Engineer: The target is a cupin from Pseudonocardiales, possibly just one domain of it: MYTVTTDDQSQQQVDALPAEALAPFAEARATLEVAPWNGAPYHKHRPDSPMRALTFGPAGQGDIVYLILDDRRRVDMLVVVWLS

The starting binder is a nanobody: QVQLVESGGGLVQAGGSLRLSCAASGRTSSILLMGWFRQAPGKERDIVAAININGGSAYYADSVKGRFTISRDNAKNTVYLQMNSLKPEDTAVYYCNALLPGLGGRRLEESWGQGTQVTVSS

In silico complex, binder last:
Amino acid sequence: MYTVTTDDQSQQQVDALPAEALAPFAEARATLEVAPWNGAPYHKHRPDSPMRALTFGPAGQGDIVYLILDDRRRVDMLVVVWLS
Amino acid sequence: QVQLVESGGGLVQAGGSLRLSCAASGRTSSILLMGWFRQAPGKERDIVAAININGGSAYYADSVKGRFTISRDNAKNTVYLQMNSLKPEDTAVYYCNALLPGLGGRRLEESWGQGTQVTVSS
């Protein structure tokens, strides 16, 4: 499993998530722990890039932009947004 | 919403250095991530480096790790790309990119600069 981390920016974004986003976010975080390569490439012309994006929420309300550090088995969440 | 202006490109000998700057204006407090992309003739635009504006986490493409450094000066709304040990294969137009919350039905939105040419001669 991968260790999922935040920086100050992404942690503030996580802390600001509304109650309705919390369960979908927990599901997305679990996906990143188990299968981070299943997200879409952030840049479509680099499908093998470790910079990825994952859409979450039952209506696709959320996005996580993240970086996979495969050699350290770590995922760094860079941006977390939810559009209510 | 956000305007990006790149500078610092030019002609340099292999092994040399350049520093690119990208100055942002407009809705700069909403910017979450800034980065540099490059496009060589006949190739697709490709990511080079990216940095979280408020968190400082940075990404580098494998081809530039150890040679290029992205940094930010939030007081000036500017990111920099320090390019050392330049090689002819680094020749490209370099574009600044910013990611911010979107308007309308979009959660995230990108803004792009016009690009600055970097030419590395052997």

Where do they meet?

Analyst: Numbering runs sequentially along each chain, without an antibody scheme. The binder's CDR2 hydrogen-bonds to target D7 and Q9. Its CDRs also cover hydrophobic strand residues, including target M51, L78, V79 and V81, while its framework meets the target loop around H43 and R46. All structures and effects on binding here are computed, judged from predicted interfaces rather than measured.

Engineer: Say we put A50->K/S57->P into the binder. Gain, loss, or no real change?

Analyst: A large predicted loss. In CDR2, A50 rests against target M51 and S57 hydrogen-bonds to target D7. The mutant has no reliable pose, so I can only infer that lysine crowds a nonpolar contact or that proline's lack of a hydroxyl is costly. The starting design remains the parent, our best so far.

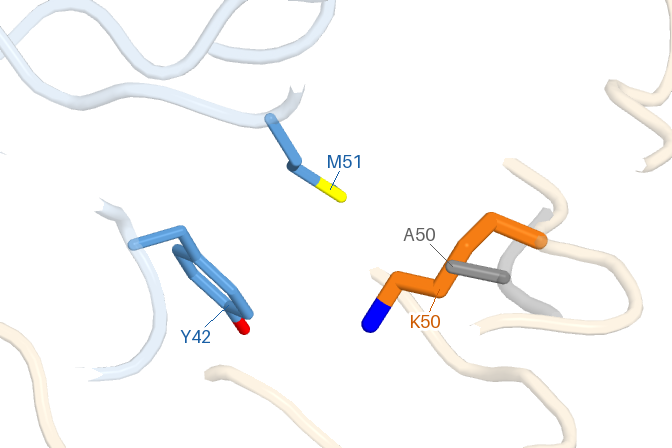
A50->K near target Y42 and M51, with the old side chain gray, the new one orange and target residues blue. These views use one predicted model apiece and draw its polar contacts as dashes; some don't hold up in repeat predictions, and the text doesn't count them.

Engineer: True or false: L32->M/L108->F changes binding very little.

Analyst: False; predicted binding deteriorates. In CDR1, M32 keeps leucine's backbone hydrogen bond to target Q9 and contact with V79, and adds V81. In CDR3, F108 adds target V65 and V79 to D63 and V81. Binder R107 loses target L83, but the contacts don't clearly explain the decline.

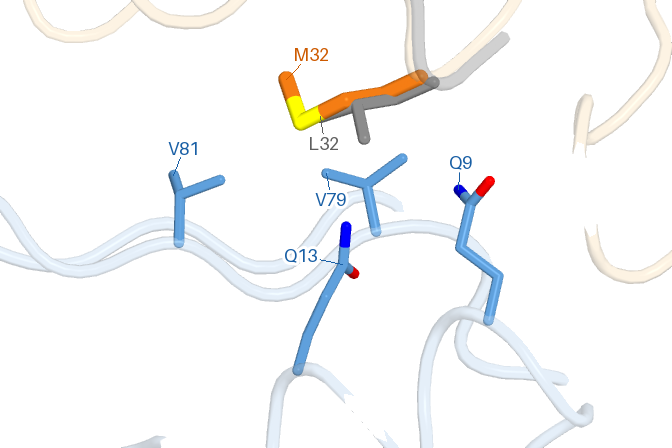
L32->M beside target Q9, Q13, V79 and V81.

Engineer: Is G55->S/S57->T/P101->I an upgrade over the parent?

Analyst: Yes, a predicted upgrade, and it becomes the parent. Binder G55 only grazes the target, whereas S55 hydrogen-bonds to target D7 and lies against Q9, with a backbone hydrogen bond there too. Binder T57 keeps the bond to D7 and adds packing. Position 101 in CDR3 has no steady contact either way. Small hydroxyl side chains suit an aspartate, so CDR2 is the likely source, though no edit is isolated.

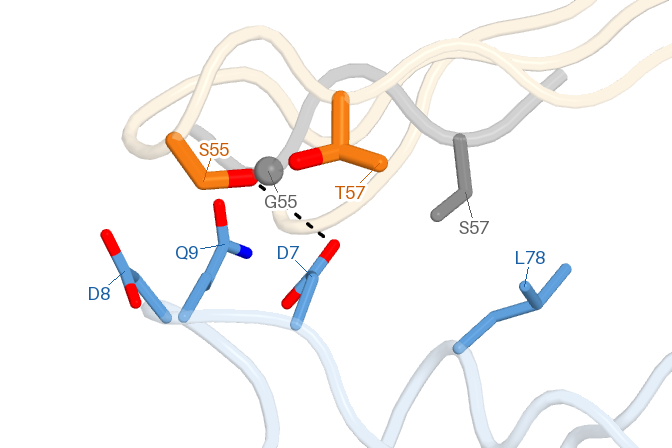
G55->S/S57->T with target D7, D8, Q9 and L78.

Engineer: Does L32->G/L33->Y/Y59->T help or hurt?

Analyst: It hurts badly in the prediction. The parent's L32 and L33 cover target V79, with L33 also on L78. Its Y59, in CDR2, now hydrogen-bonds to target D7 and leans on D76 and L78. The mutant cannot be placed confidently; stripping or reshaping that hydrophobic cover may be why.

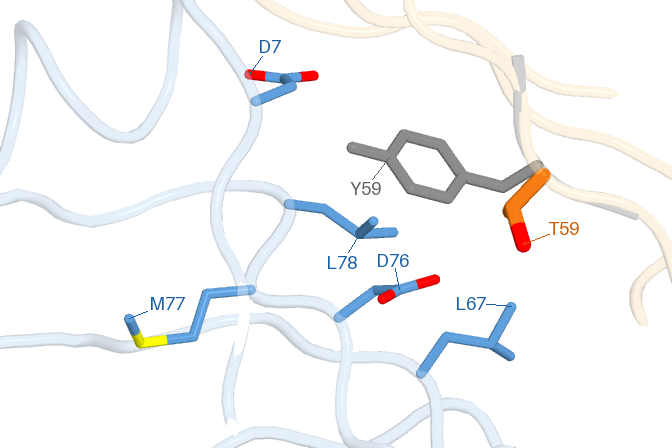
Y59->T laid onto the parent's pose, with target D7, L67, D76, M77 and L78.

Engineer: Suppose we make L32->M/N97->G/R107->S. Gain, loss, or no real change?

Analyst: A predicted loss. Binder M32 again adds target V81. In CDR3, G97 gives up a faint contact with target Y42, and S107 skims target L83 as arginine does. Elsewhere, binder S55 loses its backbone bond to target Q9, and binder E110 its bond to target H43, so the damage may be indirect.

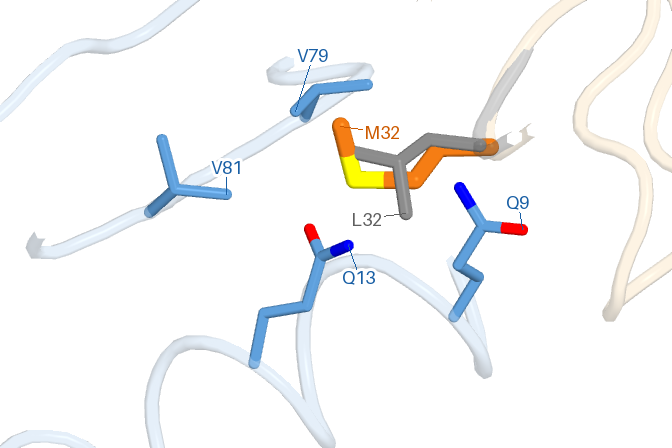
L32->M with target Q9, Q13, V79 and V81.

Engineer: True or false: L32->T/I53->L/S55->Q leaves binding about the same.

Analyst: False; modelled binding falls sharply. All three parent residues make backbone hydrogen bonds with target Q9, and S55 also bonds to target D7. No trustworthy pose emerges for the mutant. The edits may disturb the close fit around Q9, but the blame can't be divided.

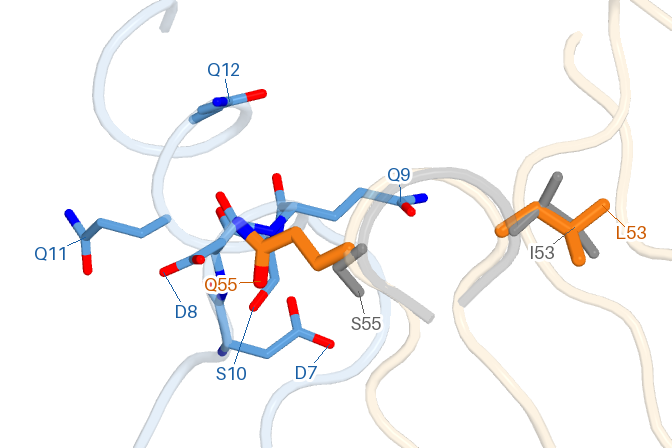
S55->Q/I53->L laid onto the parent's pose, with target D7 through Q12.

Engineer: Is N54->S/A58->G an upgrade?

Analyst: Yes, it's a computed upgrade, and both CDR2 edits carry forward. S54 keeps the backbone bond to target Q9 and also settles against that residue. Binder position 58 has no lasting contact before or after. The smaller serine may fit Q9 more closely, though glycine could also help by relaxing the loop.

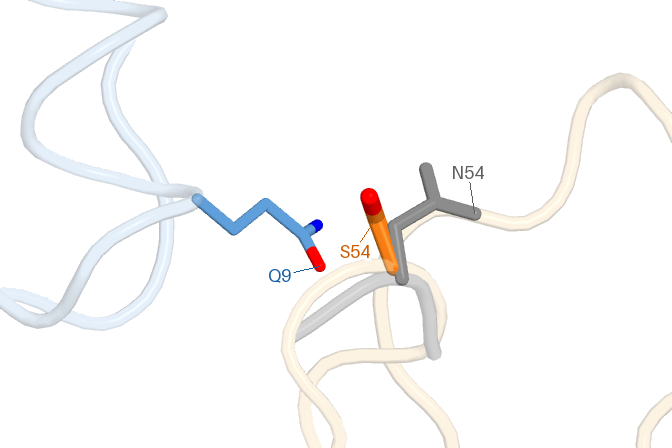
N54->S beside target Q9.

Engineer: Does N52->F/T57->R help or hurt?

Analyst: It's predicted to hurt greatly. Binder N52 hydrogen-bonds to target D7 and the backbone of L78 while touching Q9, and binder T57 also bonds to D7. The mutant's placement is uncertain. Phenylalanine's side chain cannot make those bonds, and arginine, despite a charge that suits aspartate, may be too long here.

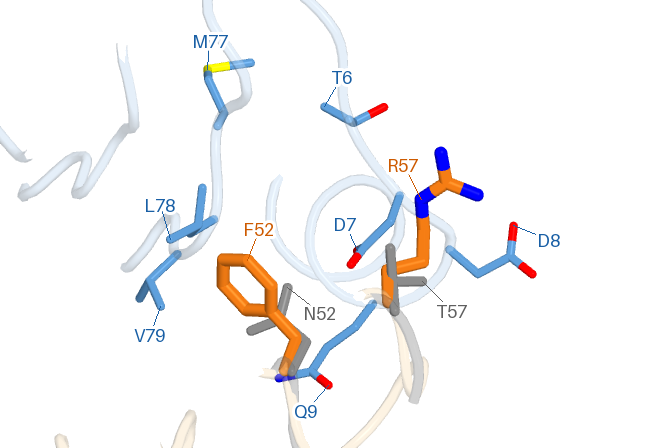
N52->F/T57->R laid onto the parent's pose, near target D7, Q9, L78 and V79.

Engineer: Say we introduce N52->G/S55->G. Gain, loss, or no real change?

Analyst: Loss, by the prediction. The parent's hydrogen bonds from these positions to target D7, Q9 and L78 disappear: G52 only brushes Q9, and G55 has no steady contact. Binder T57 lets go of D7 as well, which suggests that these polar residues support one another.

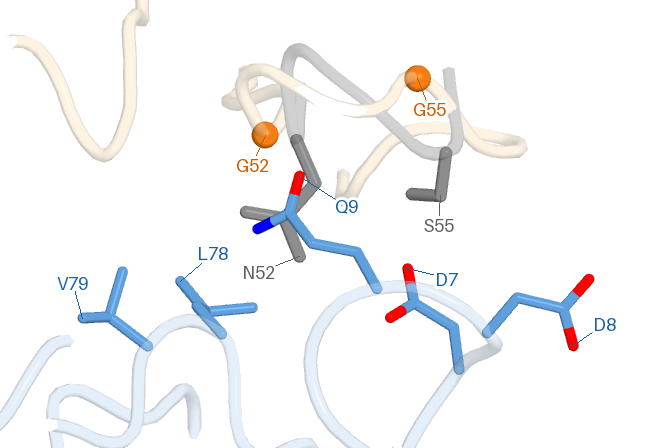
N52->G/S55->G with target D7, D8, Q9, L78 and V79.

Engineer: True or false: L32->W/Y59->P makes little difference.

Analyst: False; expected binding is far worse. Binder L32 sits on target V79, and binder Y59 spans target D7, D76 and L78. The mutant lacks a dependable pose. Tryptophan may be too bulky, while proline removes both ring and hydroxyl and may distort the backbone.

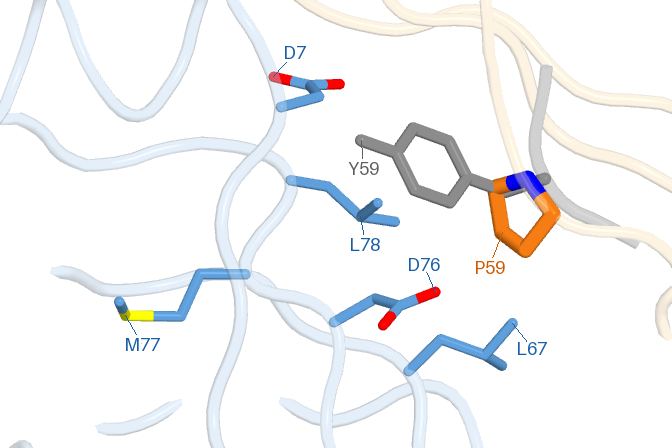
Y59->P with target D7, L67, D76, M77 and L78.

Engineer: Is S55->V/N97->V an upgrade over the parent?

Analyst: No, a steep predicted downgrade. Binder V55 touches target D8 and Q9 but lacks serine's bonds to D7 and Q9. Binder T57 also loses D7, and binder N52 loses its bond to target L78. V97 merely trades a glancing contact with target Y42 for one with H43, so a nonpolar group amid CDR2's hydrogen bonds is the likelier cause.

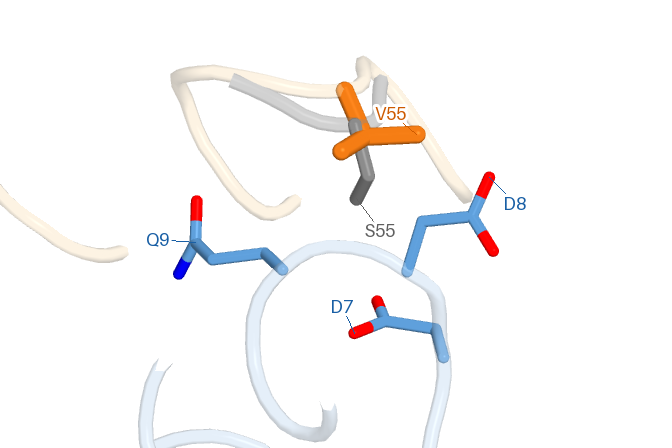
S55->V beside target D7, D8 and Q9.

Engineer: Does L32->H/L99->I help or hurt?

Analyst: It hurts heavily, as modelled. The parent's L32 meets target Q9 and V79, and its L99, in CDR3, lies against target Y42. There is no convincing pose to read new contacts from. Polar histidine may suit V79 poorly, and isoleucine branches nearer the backbone, which could spoil the fit at Y42.

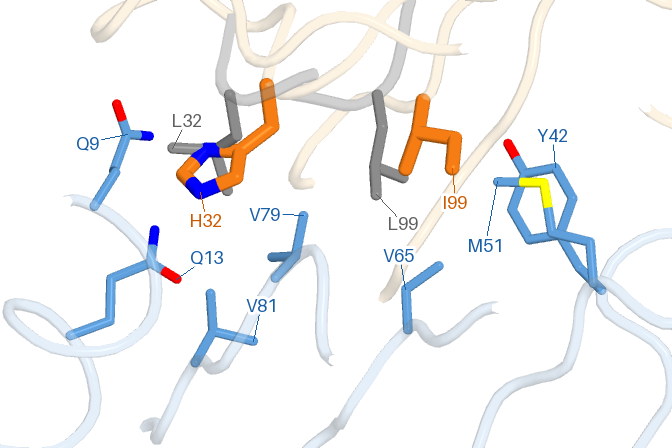
L32->H/L99->I with target residues including Q9, Y42, V65 and V79.

Engineer: Suppose we build in L100->Y/E110->D. Gain, loss, or no real change?

Analyst: A predicted gain, making this the new parent. In CDR3, neither leucine nor tyrosine at 100 holds a target contact. Binder E110 hydrogen-bonds to target Y42 and H43, whereas the shorter D110 hardly reaches Y42, and binder N97 now rests against that tyrosine. The loop may settle better, but the contacts don't explain the gain.

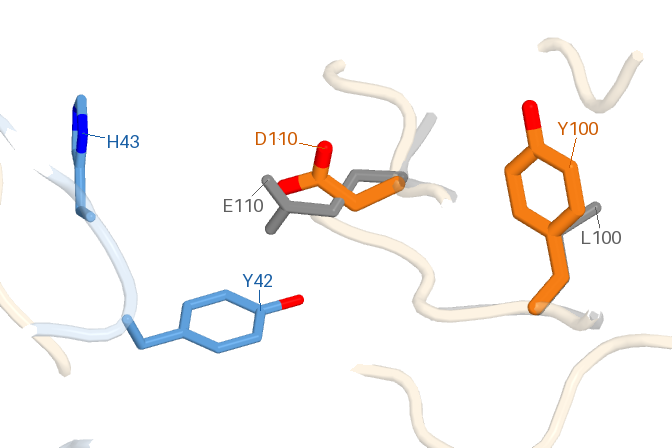
E110->D/L100->Y with target Y42 and H43.

Engineer: True or false: S54->Y/Y59->L changes binding very little.

Analyst: False; computed binding deteriorates greatly. Binder Y54 keeps serine's contacts with target Q9. Binder L59 keeps target L78 but loses D76 and the hydrogen bond to D7. That points to position 59, where hydrophobicity alone seems insufficient, although bulk at 54 could contribute.

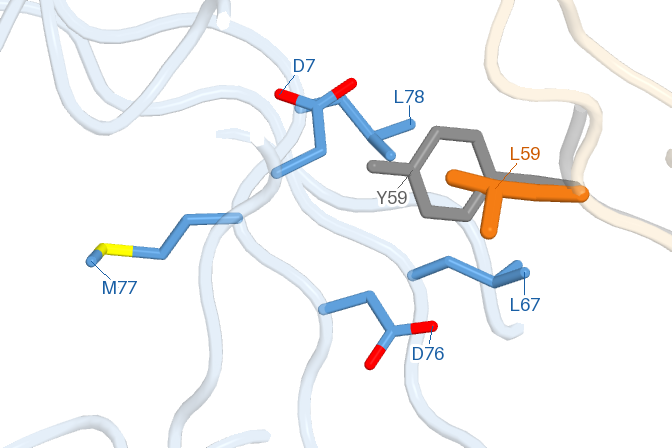
Y59->L with target D7, L67, D76, M77 and L78.

Engineer: Is S55->G/D110->N an upgrade?

Analyst: No, it's a large modelled downgrade. Binder G55 loses serine's hold on target D7 and Q9, and binder N52 loses a bond to Q9. Binder N110 gains a hydrogen bond to target Y42, while framework contacts shift. Losing serine plausibly matters, but the earlier mutant containing S55->G falls less far, so it may not be the whole explanation.

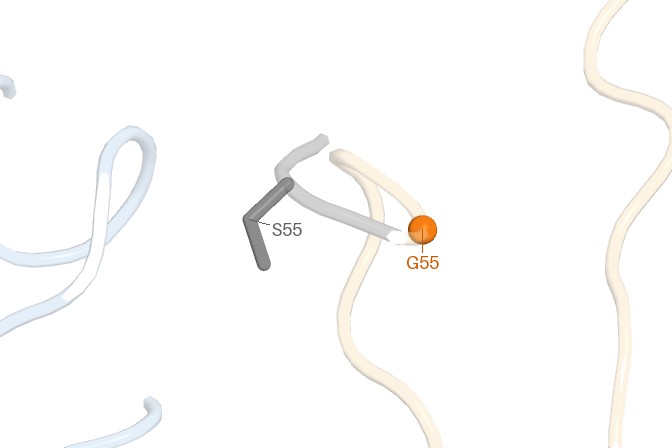
S55->G with the parent laid onto the mutant's pose and no target residue near enough to draw.

Engineer: Does S55->M/Y59->N help or hurt?

Analyst: It's expected to hurt a great deal. Both binder positions lose their hydrogen bonds to target D7. M55 touches target D8 instead of Q9, and N59 retains only target L78. Binder N52 also loses its bonds to target Q9 and L78, so the CDR2 network appears to unravel. The parent stays.

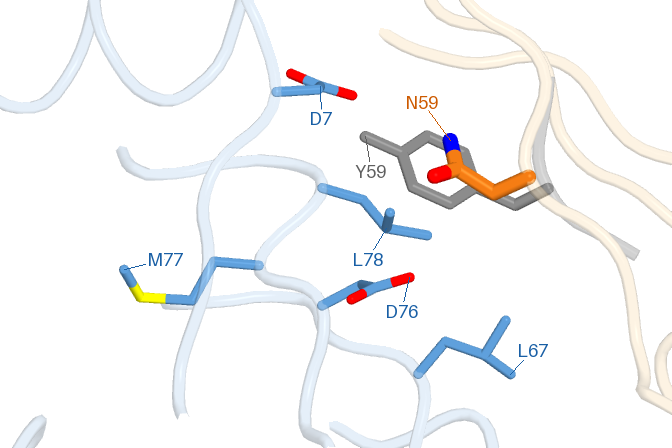
Y59->N with target D7, L67, D76, M77 and L78.

Engineer: Which design comes out best overall?

Analyst: The one carrying N54->S/G55->S/S57->T/A58->G/L100->Y/P101->I/E110->D. It is predicted to bind far better than the start, with a confidently modelled interface: QVQLVESGGGLVQAGGSLRLSCAASGRTSSILLMGWFRQAPGKERDIVAAINISSGTGYYADSVKGRFTISRDNAKNTVYLQMNSLKPEDTAVYYCNALYIGLGGRRLEDSWGQGTQVTVSS

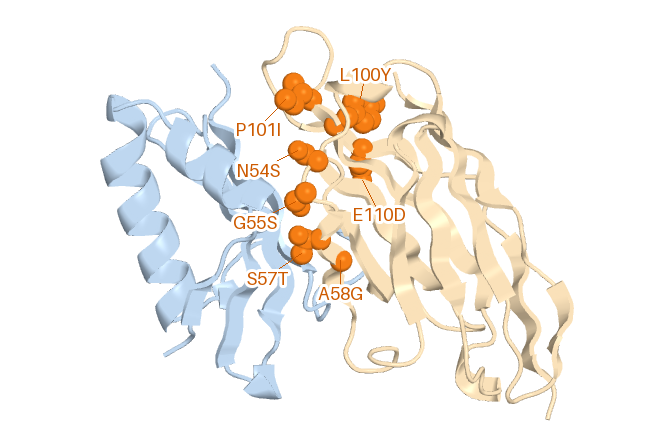
The whole final complex, with the target pale blue, the binder pale orange and side chains that differ from the start as orange spheres.

Engineer: What does this target want from a binder?

Analyst: The predictions favor small polar CDR2 side chains around target D7 and Q9. Binder N52, S55 and T57 hydrogen-bond to D7, while binder positions 32 and 53 to 55 make backbone bonds with Q9. Binder Y59 joins this polar patch to the strands, offering a hydroxyl to target D7 and a ring to D76 and L78.

Over the target's hydrophobic V65, L78, V79 and V81, the favored design keeps leucines at 32, 33, 99 and 108. At the target's loop, binder F37, N97 and L99 surround Y42, and binder D46 forms a salt bridge with target R46, though no mutant tests the framework residues.

The predictions disfavor glycine, nonpolar or long side chains at binder position 55, and every mutant replacing binder L32, N52 or Y59 fares worse. Because the edits come in groups, these preferences are inferences. Extra hydrophobic contact alone brings no assured predicted gain; the favored designs keep the leucine cover and the close hydrogen bonding around target D7 and Q9.